# Reading a nanobody interface with a DUF669 protein

A tryptophan set in a helix is the most distinctive residue of this site on a DUF669 domain-containing protein from Staphylococcaceae. Much of the remaining site lies in strands.

Target sequence: MKMTIDFTNAKEQGNFLPAGKHTVKIKNIEGKETQNGHPQLIITFVDANGREFTHYQLANFEHDWVKNWFYNFTKNAGLPVKKENFSFDTNDLVGKPIFVDVQREYNDYSDKYVNRLKYTAKYEKDKADQWNEEYPISEEEKLFKAKQNGGSESNAGNSNNNPFANASGPIDISDSDLPF

Starting nanobody: EVQLVESGGGLVQAGGSLRLFCAASGFTDDYEFMAWLRQAPGKRREWVADIDTNGHAKYADSVKDRFTISRDNAKNTVSLQMNSLKPEDTAIYFCARALPYSGDPDDPYGGMYSYWGQGTQVTVSS

Computed backbone of the complex, before any changes:
Amino acid sequence: MKMTIDFTNAKEQGNFLPAGKHTVKIKNIEGKETQNGHPQLIITFVDANGREFTHYQLANFEHDWVKNWFYNFTKNAGLPVKKENFSFDTNDLVGKPIFVDVQREYNDYSDKYVNRLKYTAKYEKDKADQWNEEYPISEEEKLFKAKQNGGSESNAGNSNNNPFANASGPIDISDSDLPF
Amino acid sequence: EVQLVESGGGLVQAGGSLRLFCAASGFTDDYEFMAWLRQAPGKRREWVADIDTNGHAKYADSVKDRFTISRDNAKNTVSLQMNSLKPEDTAIYFCARALPYSGDPDDPYGGMYSYWGQGTQVTVSS
């Protein structure tokens, strides 16, 4: 059977880092503002397979919890951090290996599940085996996906292109989760 | 464990004033933003104002000079004084807390606001 399909507007499947414990490198850091004017850094992580995860970090350094986050992040990225006034260039972080724990969480504003950086840890070669784990999709998220697809049989048979806009792992929207 | 309870909503004529209160039950970390957001019928939630633990406040342009956010760290409360109310201020108002991390590019606030109260209705009649 010959099939003809118009791929003019087709999109490439994303190469996204799924939720889990991963060994990554810091690929890029970009400065930006949130819509309400808070400074932020956009931090892109990449694993050995080219899977990416993007973290949006508040950078209001007058706040202690922001300082604490950056203290641990720069230390875990291998910078020579000390508990005193500390200066670094964000370019010094690019290319540094780091461990990340990425978890799925529901975001009420965007009405979708997103990947979220829970914490980082300092890269150590002898611990890399512990940082190579993908988390299963929770039952709550499975139910959420089922509701998004509705009860329609057309959805059940053709959901391979459902765009979760999060930079999360690509394939958890496949029809393989349907029992039929 | 942490809960946010909004109060002080109601019906008010245009040009009037209301004061909203948000009580956080349970322990509140010292280092997060507290905020007010609102959702008008048929619209997405929008940010109104936020305030950090040091009292630094920011406001949406649409409410600047009319609304004042304040917080009492000892009582774990945040309030929003709303003056010169307009019909377009009609919405459900939500109290929210920021988390240390953000990471949702489709959220114009970066996923910053992750804990929400039940909301309090403000209706401004013309």

All structures and binding effects here are computed, and none comes from experiment. Numbering runs sequentially along each chain rather than by an antibody scheme. Every mutation is in the binder, and each variant is compared with the current lead, initially the starting nanobody.

## Lys58Gln and Asp107Tyr

The starting nanobody cannot be placed reliably on the target, so its contacts are unknown. What follows from removing charges at Lys58 in CDR2 and Asp107 in CDR3?

Prediction: The pair is expected to hurt. The variant's placement is also uncertain, so no contacts explain why.

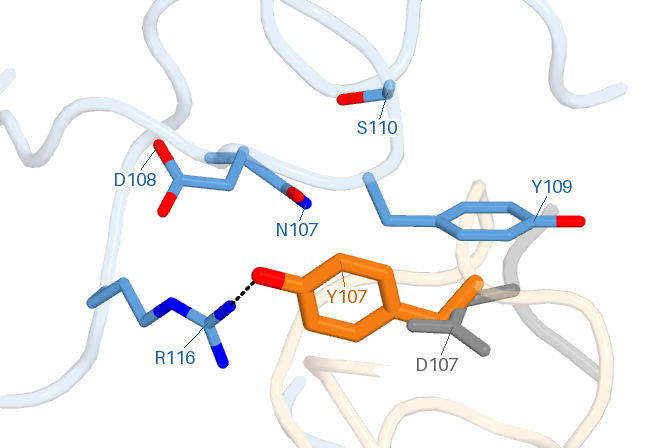
Asp107Tyr, with the old side chain gray, the new one orange, and target residues including Asn107 and Tyr109 blue. Throughout, dashed lines are the polar contacts of just the one model drawn; the discussion ignores those that don't recur across predictions.

## Phe33Asn, Asp50Glu and Leu99Ser

What if hydrophobic Phe33 in CDR1 and Leu99 in CDR3 turn polar, while Asp50 in CDR2 lengthens?

Prediction: The modelled interface deteriorates, with no dependable structure to suggest a cause.

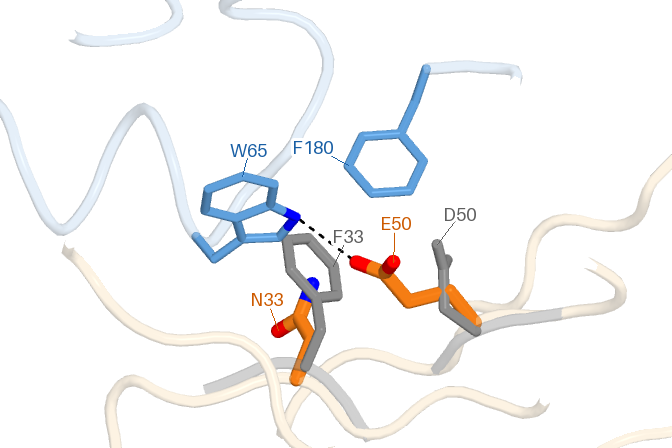
Phe33Asn and Asp50Glu in overlay, with target Trp65 and Phe180.

## Asp107Arg and Tyr113Trp

How does the design fare with a reversed charge and a larger aromatic ring in CDR3?

Prediction: The predicted effect is negative, and the binding geometry stays unresolved.

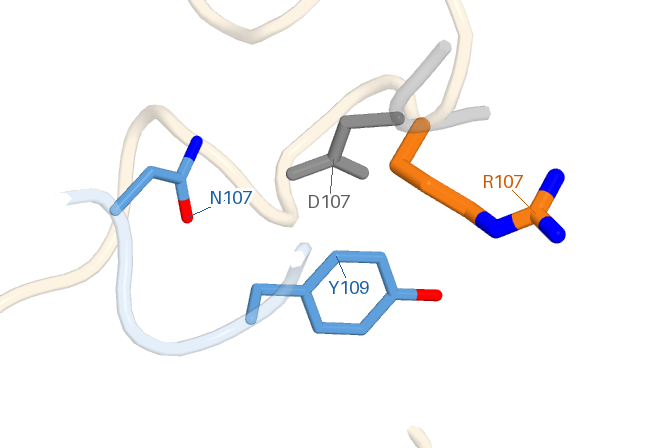
Asp107Arg with target Asn107 and Tyr109.

## Phe33His and Ser102Tyr

CDR1 takes a more polar ring, and a small CDR3 serine becomes aromatic. What is the effect?

Prediction: This is a predicted loss, which cannot be assigned to either mutation alone.

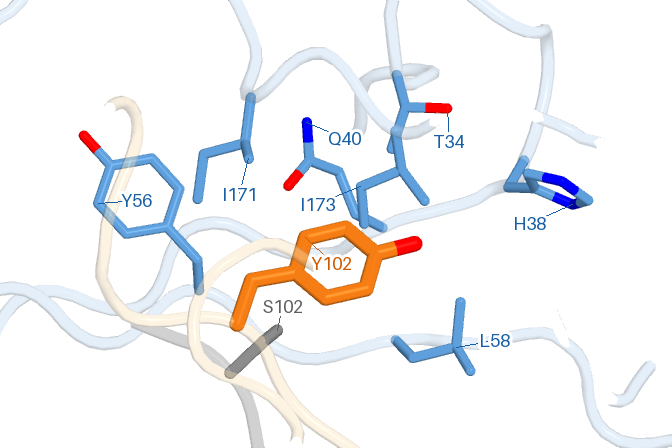
Ser102Tyr with target His38, Gln40, Tyr56 and Leu58.

## Asp50Tyr and Pro100Leu

What happens when a CDR2 acid becomes aromatic and CDR3 exchanges a rigid proline for leucine?

Prediction: These mutations are expected to hurt, though the model is too uncertain to show how.

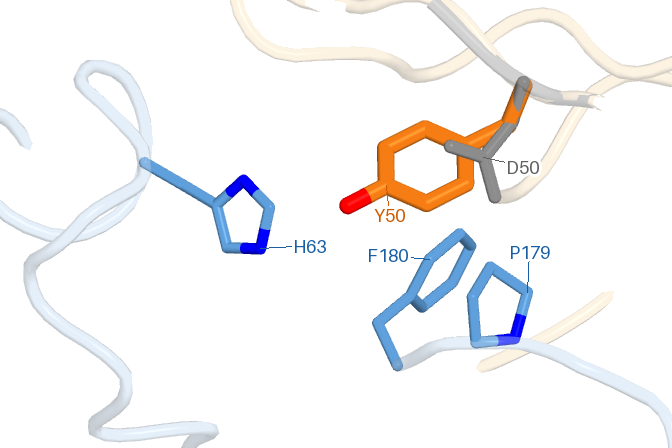
Asp50Tyr in overlay, with target His63, Pro179 and Phe180.

## Glu32Arg, Asp50Tyr and Pro105Asn

How does the same CDR2 tyrosine fare alongside a CDR1 charge reversal and replacement of another CDR3 proline?

Prediction: The modelled interface deteriorates, again without trustworthy contacts. The starting nanobody remains the current lead.

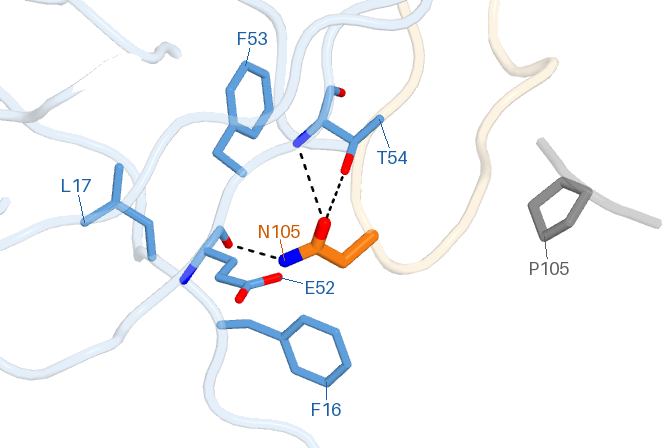
Pro105Asn in overlay, with target Glu52, Phe53 and Thr54.

## Phe33Tyr, Leu99Trp and Pro108Leu

What comes of adding a hydroxyl in CDR1 and bulkier side chains in CDR3?

Prediction: The result is a predicted loss, whose structural cause is unknown.

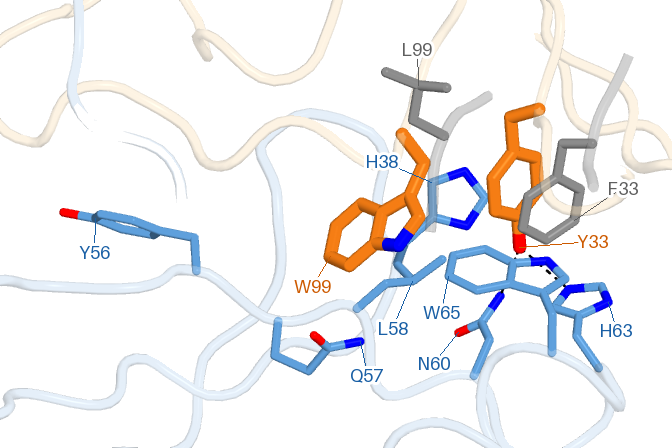
Phe33Tyr and Leu99Trp with target His38, Leu58, His63 and Trp65.

## Glu32Asp, Leu99Gly and Tyr101Ile

What if a CDR1 acid shortens, while CDR3 sheds a leucine side chain and trades a ring for a branched hydrocarbon?

Prediction: The modelled interface improves greatly, and this variant becomes the current lead. Binder Asp32 hydrogen-bonds to target His63 and the helical tryptophan, Trp65. Binder Ile101 rests against target Tyr56 and Leu58, while the new glycine makes no lasting contact. Smaller side chains may let the loops settle against the target, but their separate contributions are unknown.

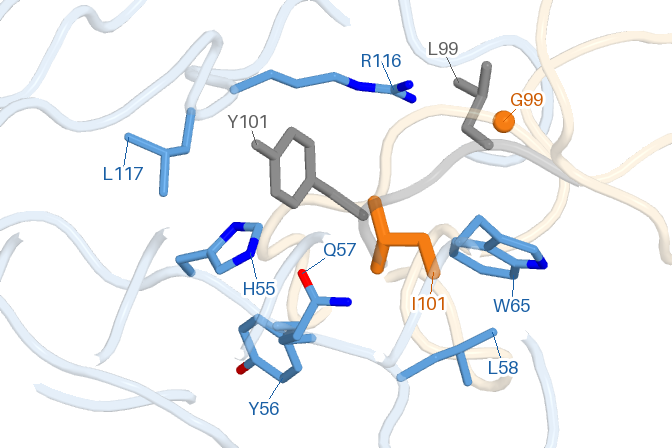
Tyr101Ile and Leu99Gly with target His55, Tyr56, Gln57 and Leu58.

## Phe33Met, Ile101Leu and Tyr109Glu

Binder Phe33 nestles among target His38, Leu58, Asn60, His63 and Trp65. In CDR3, Ile101 meets target Tyr56 and Leu58, and Tyr109 meets the target's Asn36, Gln35 and its own Tyr109. What does replacing all three do?

Prediction: The predicted effect is strongly negative, and the binder loses its defined placement. Flexible methionine and charged glutamate may be poor substitutes for flat aromatic surfaces, although leucine's different branching could also matter.

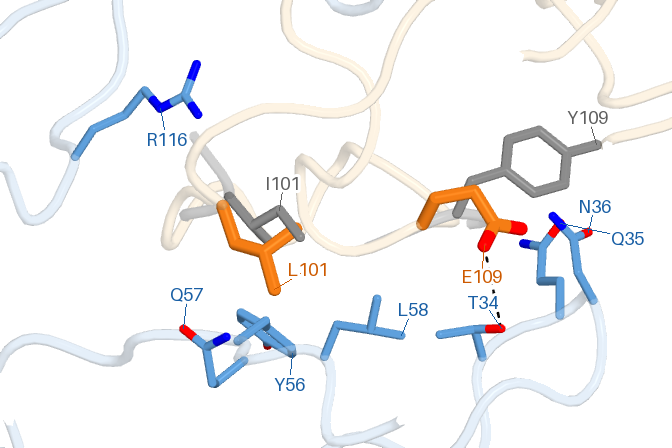
Ile101Leu and Tyr109Glu with target Gln35, Asn36, Tyr56 and Leu58.

## Lys58Ser, Asp106Val and Met112Asn

Binder Lys58 touches target His38 and hydrogen-bonds to the backbone of target Gly37. In CDR3, Asp106 forms a salt bridge with target Lys112, and Met112 lies against target His38 and Leu58. How do their replacements fare?

Prediction: They are expected to hurt badly, and no reliable new contacts emerge. Losing the charge pair and the packing around target His38 is a plausible cause.

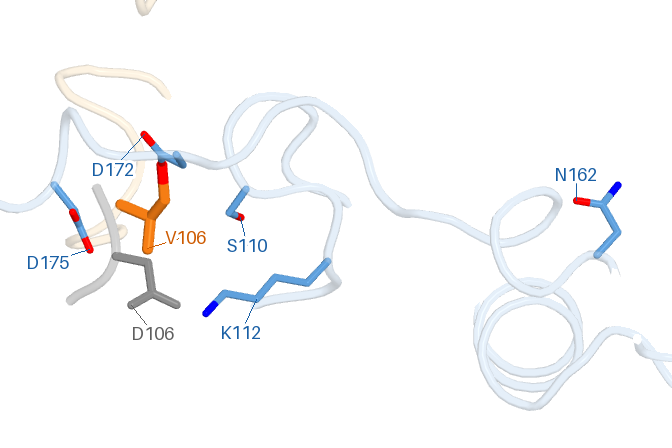
Asp106Val with target Ser110 and Lys112.

## Ser102Tyr and Gly103Ala

These CDR3 residues only graze the target, around its Thr54, Tyr56 and Asn115. What does enlarging both do?

Prediction: A predicted gain makes this the current lead. Binder Tyr102 lies against target Glu105, Asn107, Val114 and Arg116. Binder Ala103 touches target Phe53 and shares a backbone-to-backbone hydrogen bond with target Asn115, while binder Ile101 now reaches target Gln57.

The ring may cover open strand surface while alanine steadies the loop. Ser102Tyr was part of a predicted loss with Phe33His in the starting nanobody, so any benefit probably depends on context.

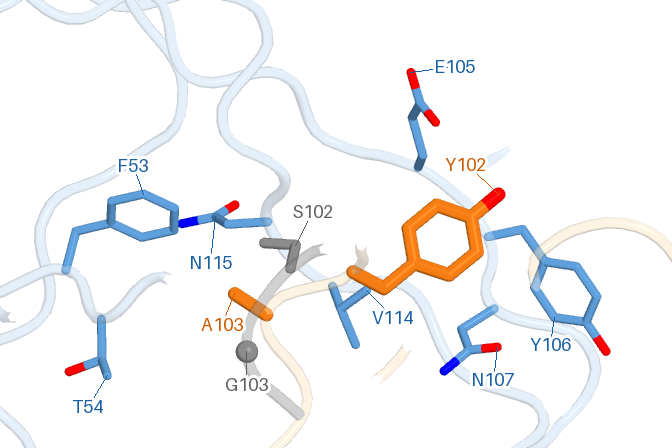
Ser102Tyr and Gly103Ala with target Phe53, Glu105, Asn107, Val114 and Asn115.

## Ile101Tyr, Tyr102Ser and Tyr109Leu

Binder Ile101 contacts target His55, Gln57 and Leu58. Binder Tyr102 covers the patch around target Val114, and binder Tyr109 meets target Gln35, Asn36 and Tyr109. What if CDR3's rings are redistributed?

Prediction: The modelled interface deteriorates sharply, leaving no credible arrangement. Crowding at binder position 101 or lost aromatic packing could be responsible.

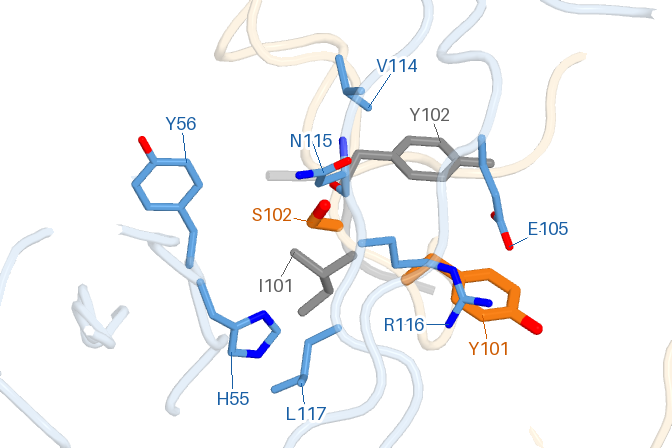
Tyr102Ser and Ile101Tyr in overlay, with target His55, Tyr56, Val114 and Arg116.

## Asp32Glu, Tyr102Leu and Tyr113Val

Binder Asp32 hydrogen-bonds to target His63 and Trp65, and binder Tyr113 to target Asn36. What happens when both change, along with binder Tyr102 beside target Val114 and Arg116?

Prediction: The predicted loss is large, and the binder sits differently. Its Glu32 hydrogen-bonds to target His38, its Leu102 touches target Gln40 and Tyr56, and its Val113 has no consistent partner. The earlier orientation may rely on the short acid and the reach of the tyrosines.

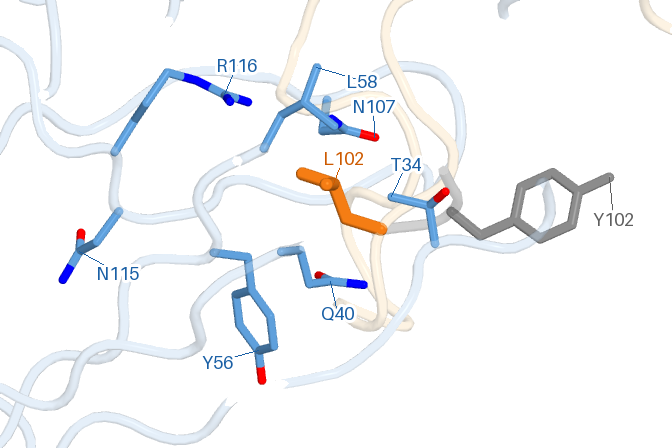
Tyr102Leu with target Gln40, Tyr56, Asn107 and Arg116.

## Asp30Lys, Asp50Gln and Pro105Met

Asp30 in CDR1 brushes target Trp65, Pro105 in CDR3 skims target Tyr56, and Asp50 in CDR2 hydrogen-bonds to target His38. What follows from changing them together?

Prediction: The predicted effect is strongly negative, and the new contacts are uncertain. Disturbing the bond to target His38 may matter, as may altered charge or loop flexibility.

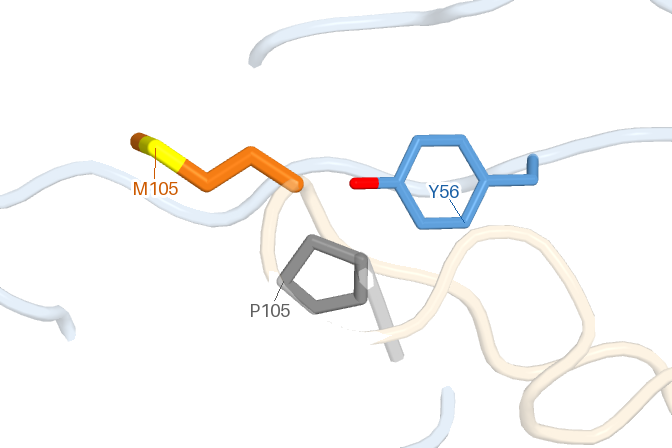
Pro105Met in overlay, with target Tyr56.

## Ile101Tyr and Tyr109Leu

With binder Tyr102 retained, what happens if a ring replaces the isoleucine beside target His55, Gln57 and Leu58, and leucine replaces the ring beside target Gln35, Asn36 and Tyr109?

Prediction: The pair is expected to hurt severely, and the binder cannot be placed with confidence. The predicted loss therefore does not require Tyr102Ser, and a shape mismatch at either mutated position could explain it.

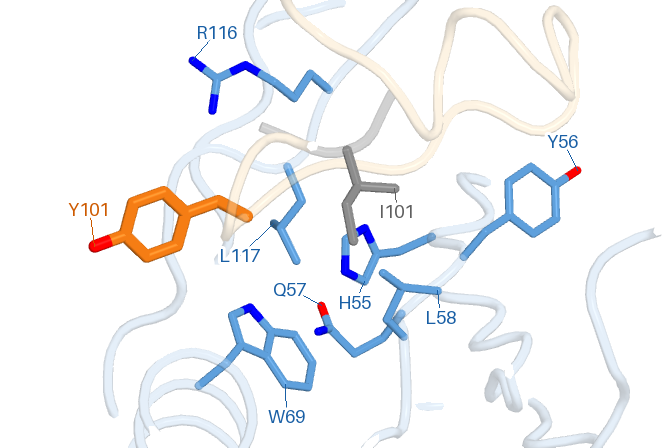
Ile101Tyr in overlay, with target His55, Tyr56, Gln57 and Leu58.

## The resulting design and what the target wants

The best design overall carries Glu32Asp, Leu99Gly, Tyr101Ile, Ser102Tyr and Gly103Ala. It shows a large predicted gain over the start, with an interface modelled at moderate confidence.

Final sequence: EVQLVESGGGLVQAGGSLRLFCAASGFTDDYDFMAWLRQAPGKRREWVADIDTNGHAKYADSVKDRFTISRDNAKNTVSLQMNSLKPEDTAIYFCARAGPIYADPDDPYGGMYSYWGQGTQVTVSS

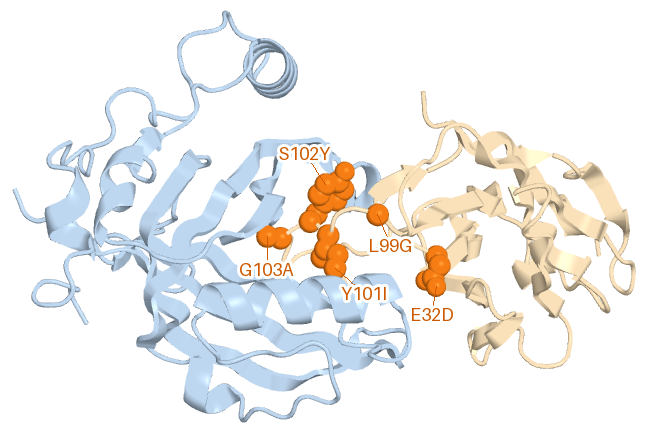
The whole complex, with the target pale blue, the binder pale orange and side chains that differ from the start as orange spheres.

Around target His63 and Trp65, the predictions favor a short acid at binder position 32 and phenylalanine at 33. Along the target's strands, they favor a CDR3 with glycine at 99, branched isoleucine at 101, tyrosine at 102 and small alanine at 103.

They also favor keeping binder Asp50, Lys58 and Met112 around target His38, binder Tyr109 and Tyr113 beside target Asn36, and the binder acids Asp104 and Asp106 paired with target Lys112. The binder's framework adds Arg44, Arg45 and Trp116 against the target helix bearing Asp108 and Tyr109, though no variant tests these contacts.

The predictions disfavor combinations that restore bulk at binder position 101, strip away contacting rings or remove acids that have polar partners. Because every variant combines mutations, these preferences are firmer for groups of residues than for any single position.